The target is a DUF4142 domain-containing protein from Bdellovibrio. Its binding site is mostly helical, lined with glutamines and threonines and edged by loop residues.

Target sequence: MNTKQCVSALLLATSFTFATAHAATYTDGEIMEIMKVANEAEIDAGDVAEDKAKNSEVKDFAKHMMDEHKKNKKEGKSVSKDSKIKMKSSAKSKEMEKDAKNKLSGLKKMKDENFDKTYITQQIEMHQTLLTELDSSLIPSAQDPKLKTFLEETKTHVQEHLTKAQEIQQKMAPTNQTM

Starting binder, 65 residues: DKIDMIFVLLDLYGKNLGNLMANKAEVIANPSEGSKQKIEKIEKLMGFNIREMEILRKELKELMQ

Here is the predicted structure of the unmutated complex.
Amino acid sequence: MNTKQCVSALLLATSFTFATAHAATYTDGEIMEIMKVANEAEIDAGDVAEDKAKNSEVKDFAKHMMDEHKKNKKEGKSVSKDSKIKMKSSAKSKEMEKDAKNKLSGLKKMKDENFDKTYITQQIEMHQTLLTELDSSLIPSAQDPKLKTFLEETKTHVQEHLTKAQEIQQKMAPTNQTM
Amino acid sequence: DKIDMIFVLLDLYGKNLGNLMANKAEVIANPSEGSKQKIEKIEKLMGFNIREMEILRKELKELMQ
């Protein structure tokens, strides 16, 4: 505990803003938009990977990501409607949208065996990032009970997706075997 | 183009390694039933990322000659 807090304090001193204080607070409308952007990014990446991936497990994973995130996007829209939450853009959701477009563009340019490793490695990074954001800011900020339940359920699925992506990555052969 | 791809992958593997290190530290700090198995799984994943980064760094060094 103390060592972890000392490291966090040092990092906060270098970043100034102390992520624990105010960077971690979003309105319900902003949370819904963040989740919508996250789902759209995964759907778009999965669509490219379903087409371009060569590894059959990667193709199956991509299709699964498209299906799961389409379902999550639809469920989020239903929660927004039922709870009368108006989706609202934020600096965070705009940054995520830009990052997603950049990642998608890079993925479309990838060729051959490098595509599969890049897609799976990006999936691990994106899901870990979302999981951290759900725990540190999105779930704690959520005020509407249906939204909080939706985010908790989403966290469970994000964890499962992360685990599967990591299992696929471990099965990928090393690129070089000169020994 | 090939060099740019190596930097992209090094960045991705490095971020994943950092996340795994943080997750391992969390499990060690908060032990529970199954902690040993969780740590072993995390260490295997860390090993994969470390090895891939070593391969990529070697390839990068050769390409920049």

The binder's first helix runs along the target from Met110 to Gln128. Its second helix meets target Gln166, Gln169 and Gln170 and forms a salt bridge with target Lys117. All structures and outcomes here come from computed models of the complex, with nothing measured. Each trial mutates the binder that is the running best, initially the starting design.

## Trial 1: Positions 19 and 52

What happens when Asn19Asp and Glu52Arg are made together? The pair is predicted to be damaging and is dropped. Binder Asn19 originally rests against target Gln128, and Glu52 pairs with target Lys117, but the variant cannot be placed reliably. Repulsion between arginine and lysine is plausible, though either mutation could be responsible.

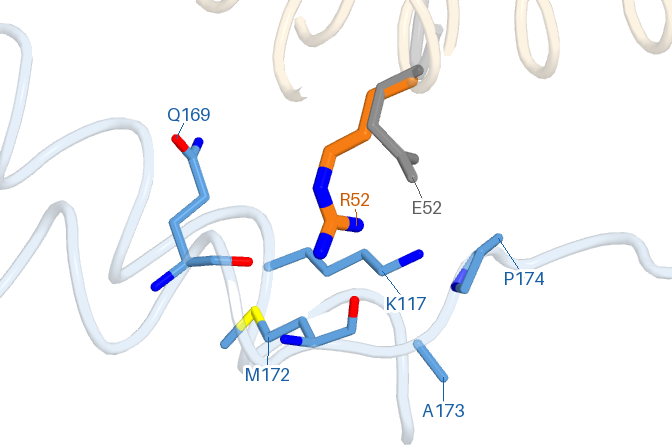
Glu52Arg laid onto the earlier pose, with the old side chain gray, the new one orange, and target Lys117, Gln169 and Ala173 among the residues in blue. Throughout, dashed lines are the polar contacts of just the one model drawn; the discussion ignores those that don't recur across predictions.

## Trial 2: Position 9

How does Leu9Arg fare? It is predicted to be damaging, so leucine stays. Binder Leu9 lies against target Thr118, whereas arginine leaves the binding arrangement uncertain. A long, positive side chain probably fits poorly so near target Lys117.

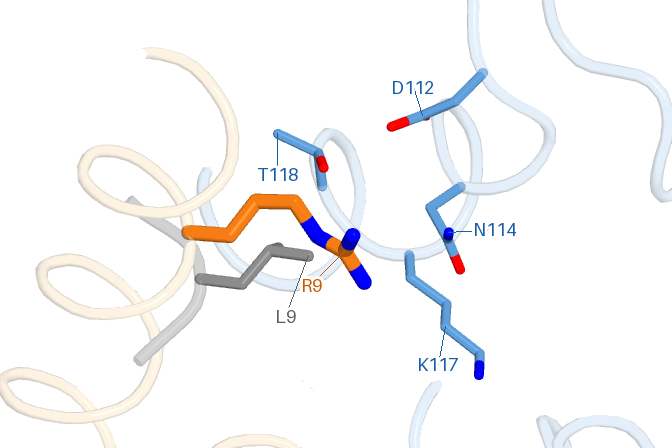
Leu9Arg with target Asp112, Asn114, Lys117 and Thr118.

## Trial 3: Positions 13 and 48

What comes of Tyr13Trp with Phe48Gln? This combination is predicted to be damaging and is discarded. The original rings touch target Thr121 and Gln169, respectively, and no dependable pose emerges after the change. Tryptophan may be too bulky, but the two effects cannot be separated.

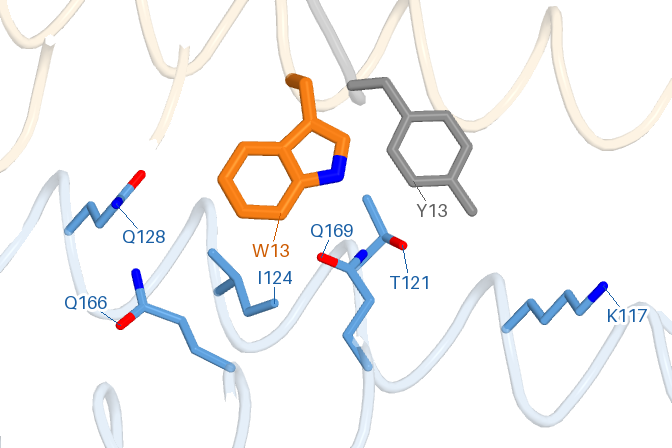
Tyr13Trp with target residues including Lys117, Thr121, Ile124 and Gln169.

## Trial 4: Position 44

Does Lys44Arg make a difference? It is predicted to be tolerated, without displacing the running best. Both side chains are positive and only graze target Gln170, consistent with little change.

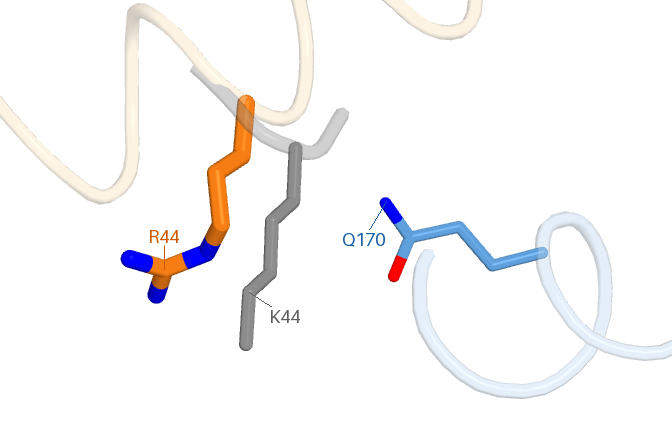
Lys44Arg beside target Gln170.

## Trial 5: Position 36

What does the charge reversal Lys36Glu do? The predicted effect is neutral, and lysine remains. Neither side chain holds a lasting target contact. The binder shifts, bringing its Leu9 against target Met110 while losing packing with target Asn114 and Ile124, changes that may offset each other.

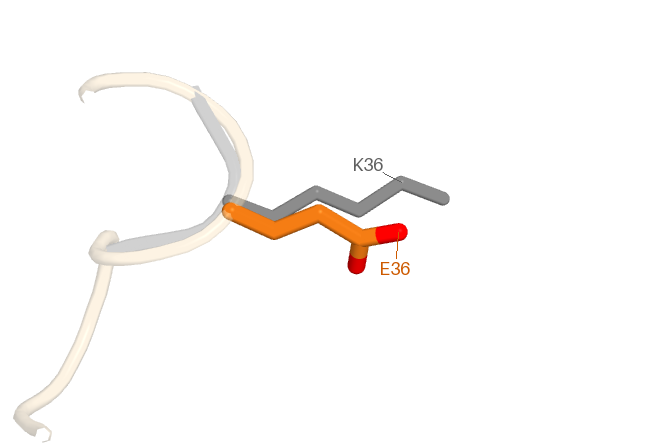
Lys36Glu, with the old binder laid onto the new pose and no target residue near enough to draw.

## Trial 6: Position 49

How does the design respond to Asn49Val? The mutation is predicted to be highly advantageous and enters the running best. Binder Asn49 only brushes target Gln169, and valine has no persistent target contact, so direct contacts do not explain the gain. However, binder Asn16 now hydrogen-bonds to that same glutamine. Removing a neighboring amide may free it for this bond.

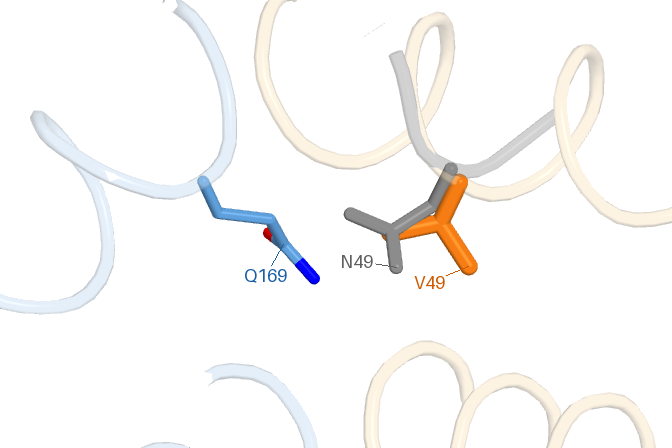
Asn49Val beside target Gln169.

## Trial 7: Position 5

What follows from Met5Glu? A large advantage is predicted, and the mutation is carried forward with Asn49Val. Methionine sits against target Met110. Glutamate preserves that contact and adds a hydrogen bond to target Asn114, while binder Leu9 also reaches target Met110. Glutamate seems to serve twice here, packing with its carbon stem and accepting a hydrogen bond at its tip.

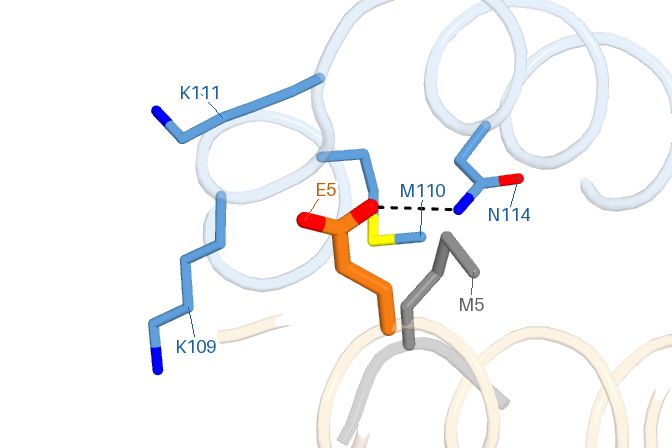
Met5Glu with target Lys109, Met110, Lys111 and Asn114.

## Trial 8: Positions 5 and 19

What is the effect of Glu5Asp plus Asn19Lys? Together they are predicted to be severely damaging, and neither is kept. Aspartate still touches target Met110 but bonds to the backbone of target Lys111 in place of Asn114. Lysine retains asparagine's packing against target Gln128 and adds a hydrogen bond to target Thr132.

The pose moves, separating binder Leu9 from target Met110 and breaking the bond from binder Asn23 to target Gln128. Either the shorter acid or the longer lysine could be pulling the helix out of place.

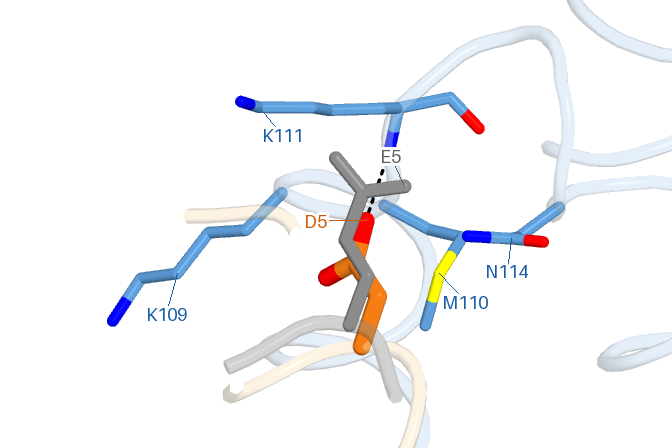
Glu5Asp with target Lys109, Met110, Lys111 and Asn114.

## Trial 9: Position 9

Where does Leu9Thr leave the design? It is predicted to be highly damaging and is set aside. In the running best, binder Leu9 nestles among target Met110, Asn114, Lys117 and Thr118. With threonine, the binder has no reliable placement. Together with the arginine result, this suggests a need for a nonpolar side chain with leucine's reach.

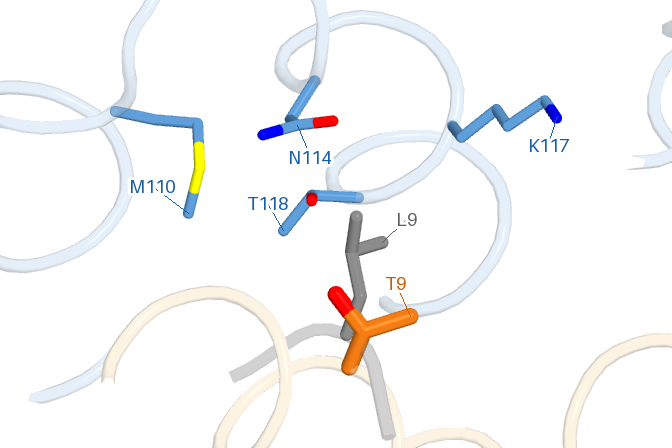
Leu9Thr with target Met110, Asn114, Lys117 and Thr118.

## Trial 10: Position 5

How does Glu5Ile compare with the running best? The prediction is strongly damaging, so glutamate stays. Isoleucine touches target Met110 and Asn114 but cannot supply glutamate's hydrogen bond. Binder Leu9 loses target Met110, although binder Asn16 gains target Ile124. Of the four residues tried here, only glutamate bonds to target Asn114, which may explain its advantage.

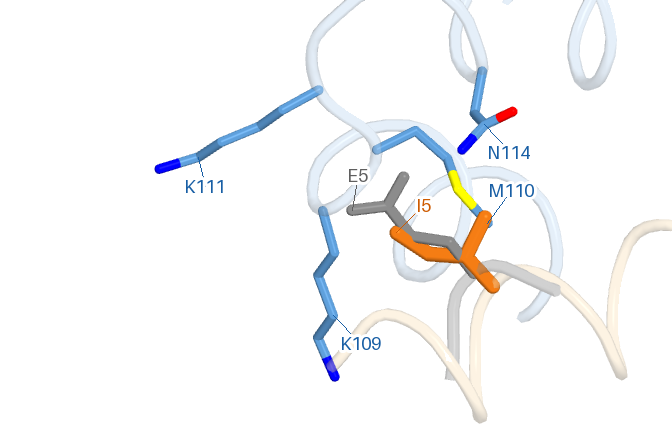
Glu5Ile with target Lys109, Met110, Lys111 and Asn114.

## Trial 11: Positions 48 and 55

What do Phe48Val and Ile55Ala do together? They are predicted to be advantageous, and both join the running best. Phenylalanine contacts target Gln169 and Gln170, while valine reaches only the latter. Alanine gives up isoleucine's faint contact with target Pro174, and binder Leu45 loses target Gln170. These losses do not explain the gain. Smaller side chains may ease crowding, but neither mutation can be credited alone.

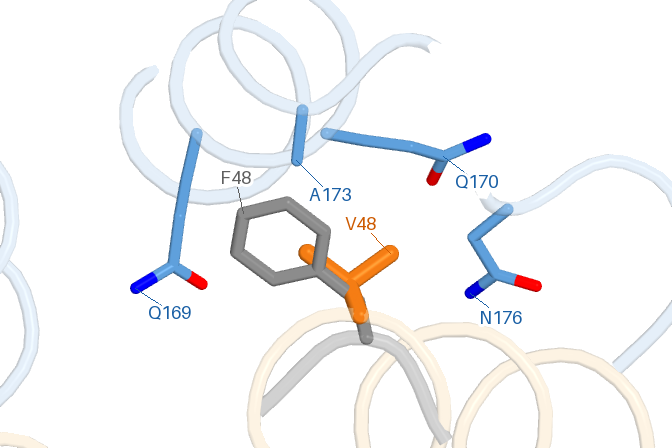
Phe48Val with target Gln169, Gln170, Ala173 and Asn176.

## Trial 12: Position 13

What happens when Tyr13Glu exchanges a ring for an acid? The exchange is predicted to be tolerated but is not adopted. Tyrosine leans on target Thr121, and glutamate keeps that contact while hydrogen-bonding to target Thr121 and Gln169. In the shifted pose, binder Asn16 trades its bond with target Gln169 for one to the Thr121 backbone and meets target Ile124 and Glu125. Binder Leu12 and Lys44 lose some packing, so gains and losses may cancel.

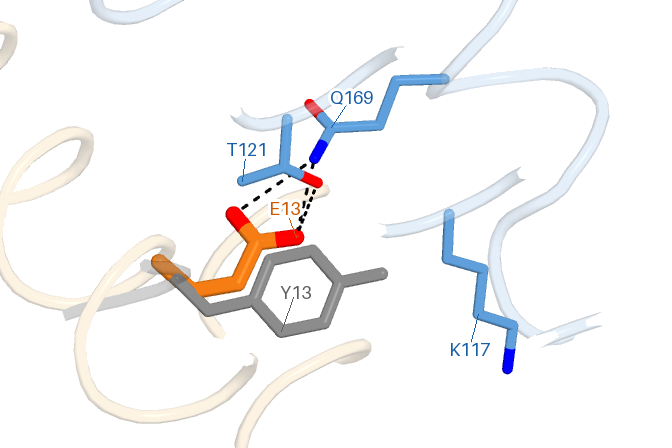
Tyr13Glu with target Lys117, Thr121 and Gln169.

## Trial 13: Position 16

How does Asn16Val turn out? It is predicted to be very damaging, and asparagine is retained. Binder Asn16 hydrogen-bonds to target Gln169, whereas the valine variant yields no trustworthy pose. A branched hydrocarbon probably leaves this polar patch without a bonding partner.

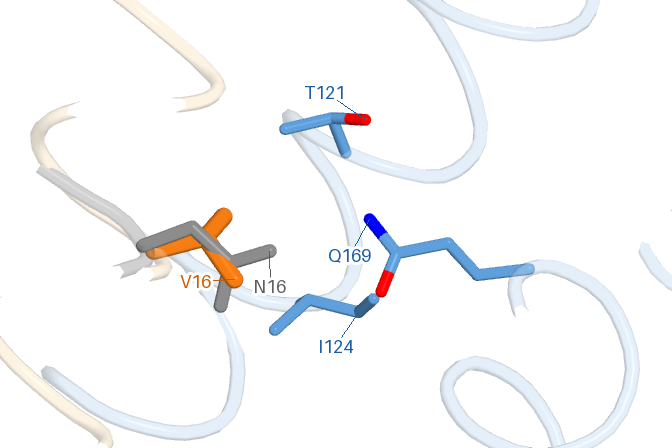
Asn16Val laid onto the earlier pose, with target Thr121, Ile124 and Gln169.

## Trial 14: Position 7

Does Phe7Lys matter? The mutation is predicted to be tolerated, and the running best stands. Neither side chain consistently meets the target, which likely explains why such different chemistry has so little effect.

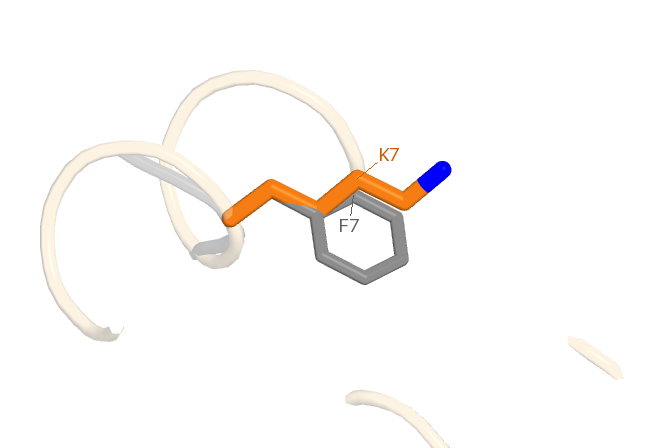
Phe7Lys, with no target residue near enough to draw.

## Trial 15: Position 52

What results from Glu52Lys? Heavy damage is predicted, and the mutation is rejected. Glutamate forms a salt bridge with target Lys117 and touches target Ala173, while lysine settles against target Gln169 instead. The binder shifts, its Asn16 meeting target Ile124 and its Lys44 leaving target Gln170. Losing the charge pair is the likely cause, consistent with the arginine variant in trial 1.

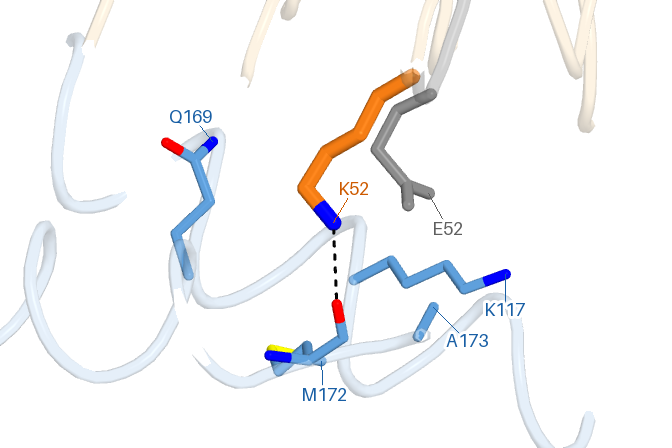
Glu52Lys with target Lys117, Gln169, Met172 and Ala173.

## Trial 16: Position 47

What does Gly47Trp bring? It is predicted to be tolerated, with no clear benefit, so glycine stays. Neither residue makes a stable target contact, suggesting that the added bulk lies outside the interface.

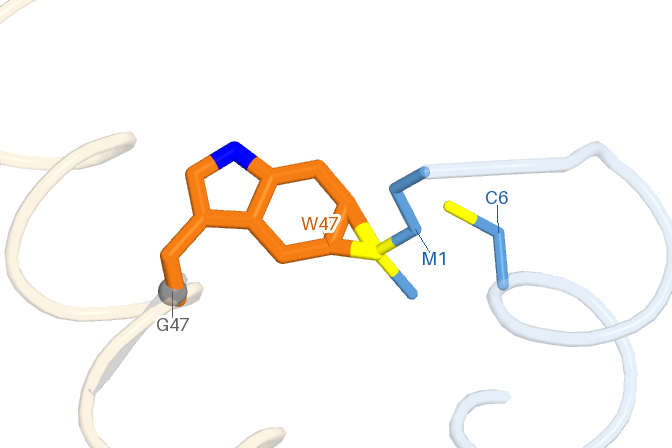
Gly47Trp, with the old binder laid onto the new pose and target Met1 and Cys6 drawn.

## Trial 17: Position 41

How does Lys41Tyr perform? It is predicted to be neutral and is not carried forward. Lysine skims target Thr163, and tyrosine extends that light touch to target Gln166 and Gln170. Binder Leu45 replaces binder Lys44 against target Gln170, apparently an even trade.

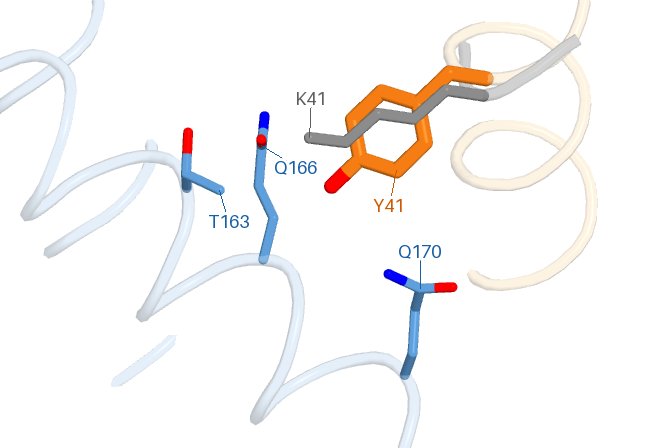
Lys41Tyr with target Thr163, Gln166 and Gln170.

## What the predictions favor

The overall best design carries Met5Glu, Phe48Val, Asn49Val and Ile55Ala. It is predicted to be far better than the start, with a confidently modelled interface.

Final sequence: DKIDEIFVLLDLYGKNLGNLMANKAEVIANPSEGSKQKIEKIEKLMGVVIREMEALRKELKELMQ

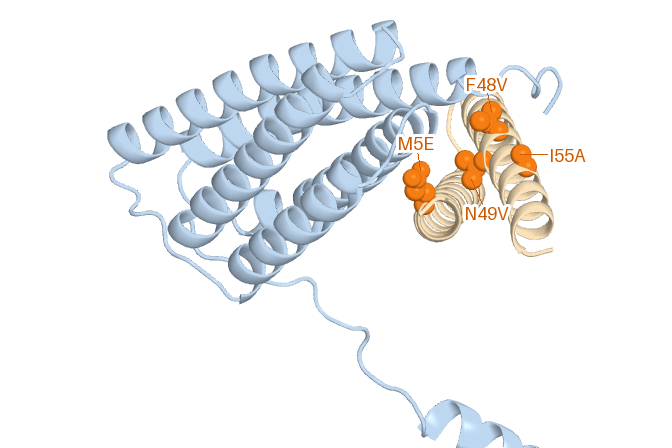
The final complex, with the target pale blue, the binder pale orange and side chains that differ from the start as orange spheres.

On the binder's first helix, the predictions favor glutamate at position 5 to reach target Asn114, leucine at 9 to pack between target Met110 and Thr118, and asparagine at 16 to bond with target Gln169. Binder Leu12, Asn19 and Asn23 extend this face toward target Gln128, and position 13 accepts tyrosine or glutamate.

On the second helix, they favor glutamate at 52 opposite target Lys117, valine over asparagine at 49, and smaller nonpolar residues at 48 and 55, tested only as a pair. The mutations tried at binder positions 7, 36, 41, 44 and 47 matter little.

The predictions argue against a positive charge at binder position 52, arginine or threonine at 9, and hydrophobic replacements that remove the hydrogen bonds at 5 and 16.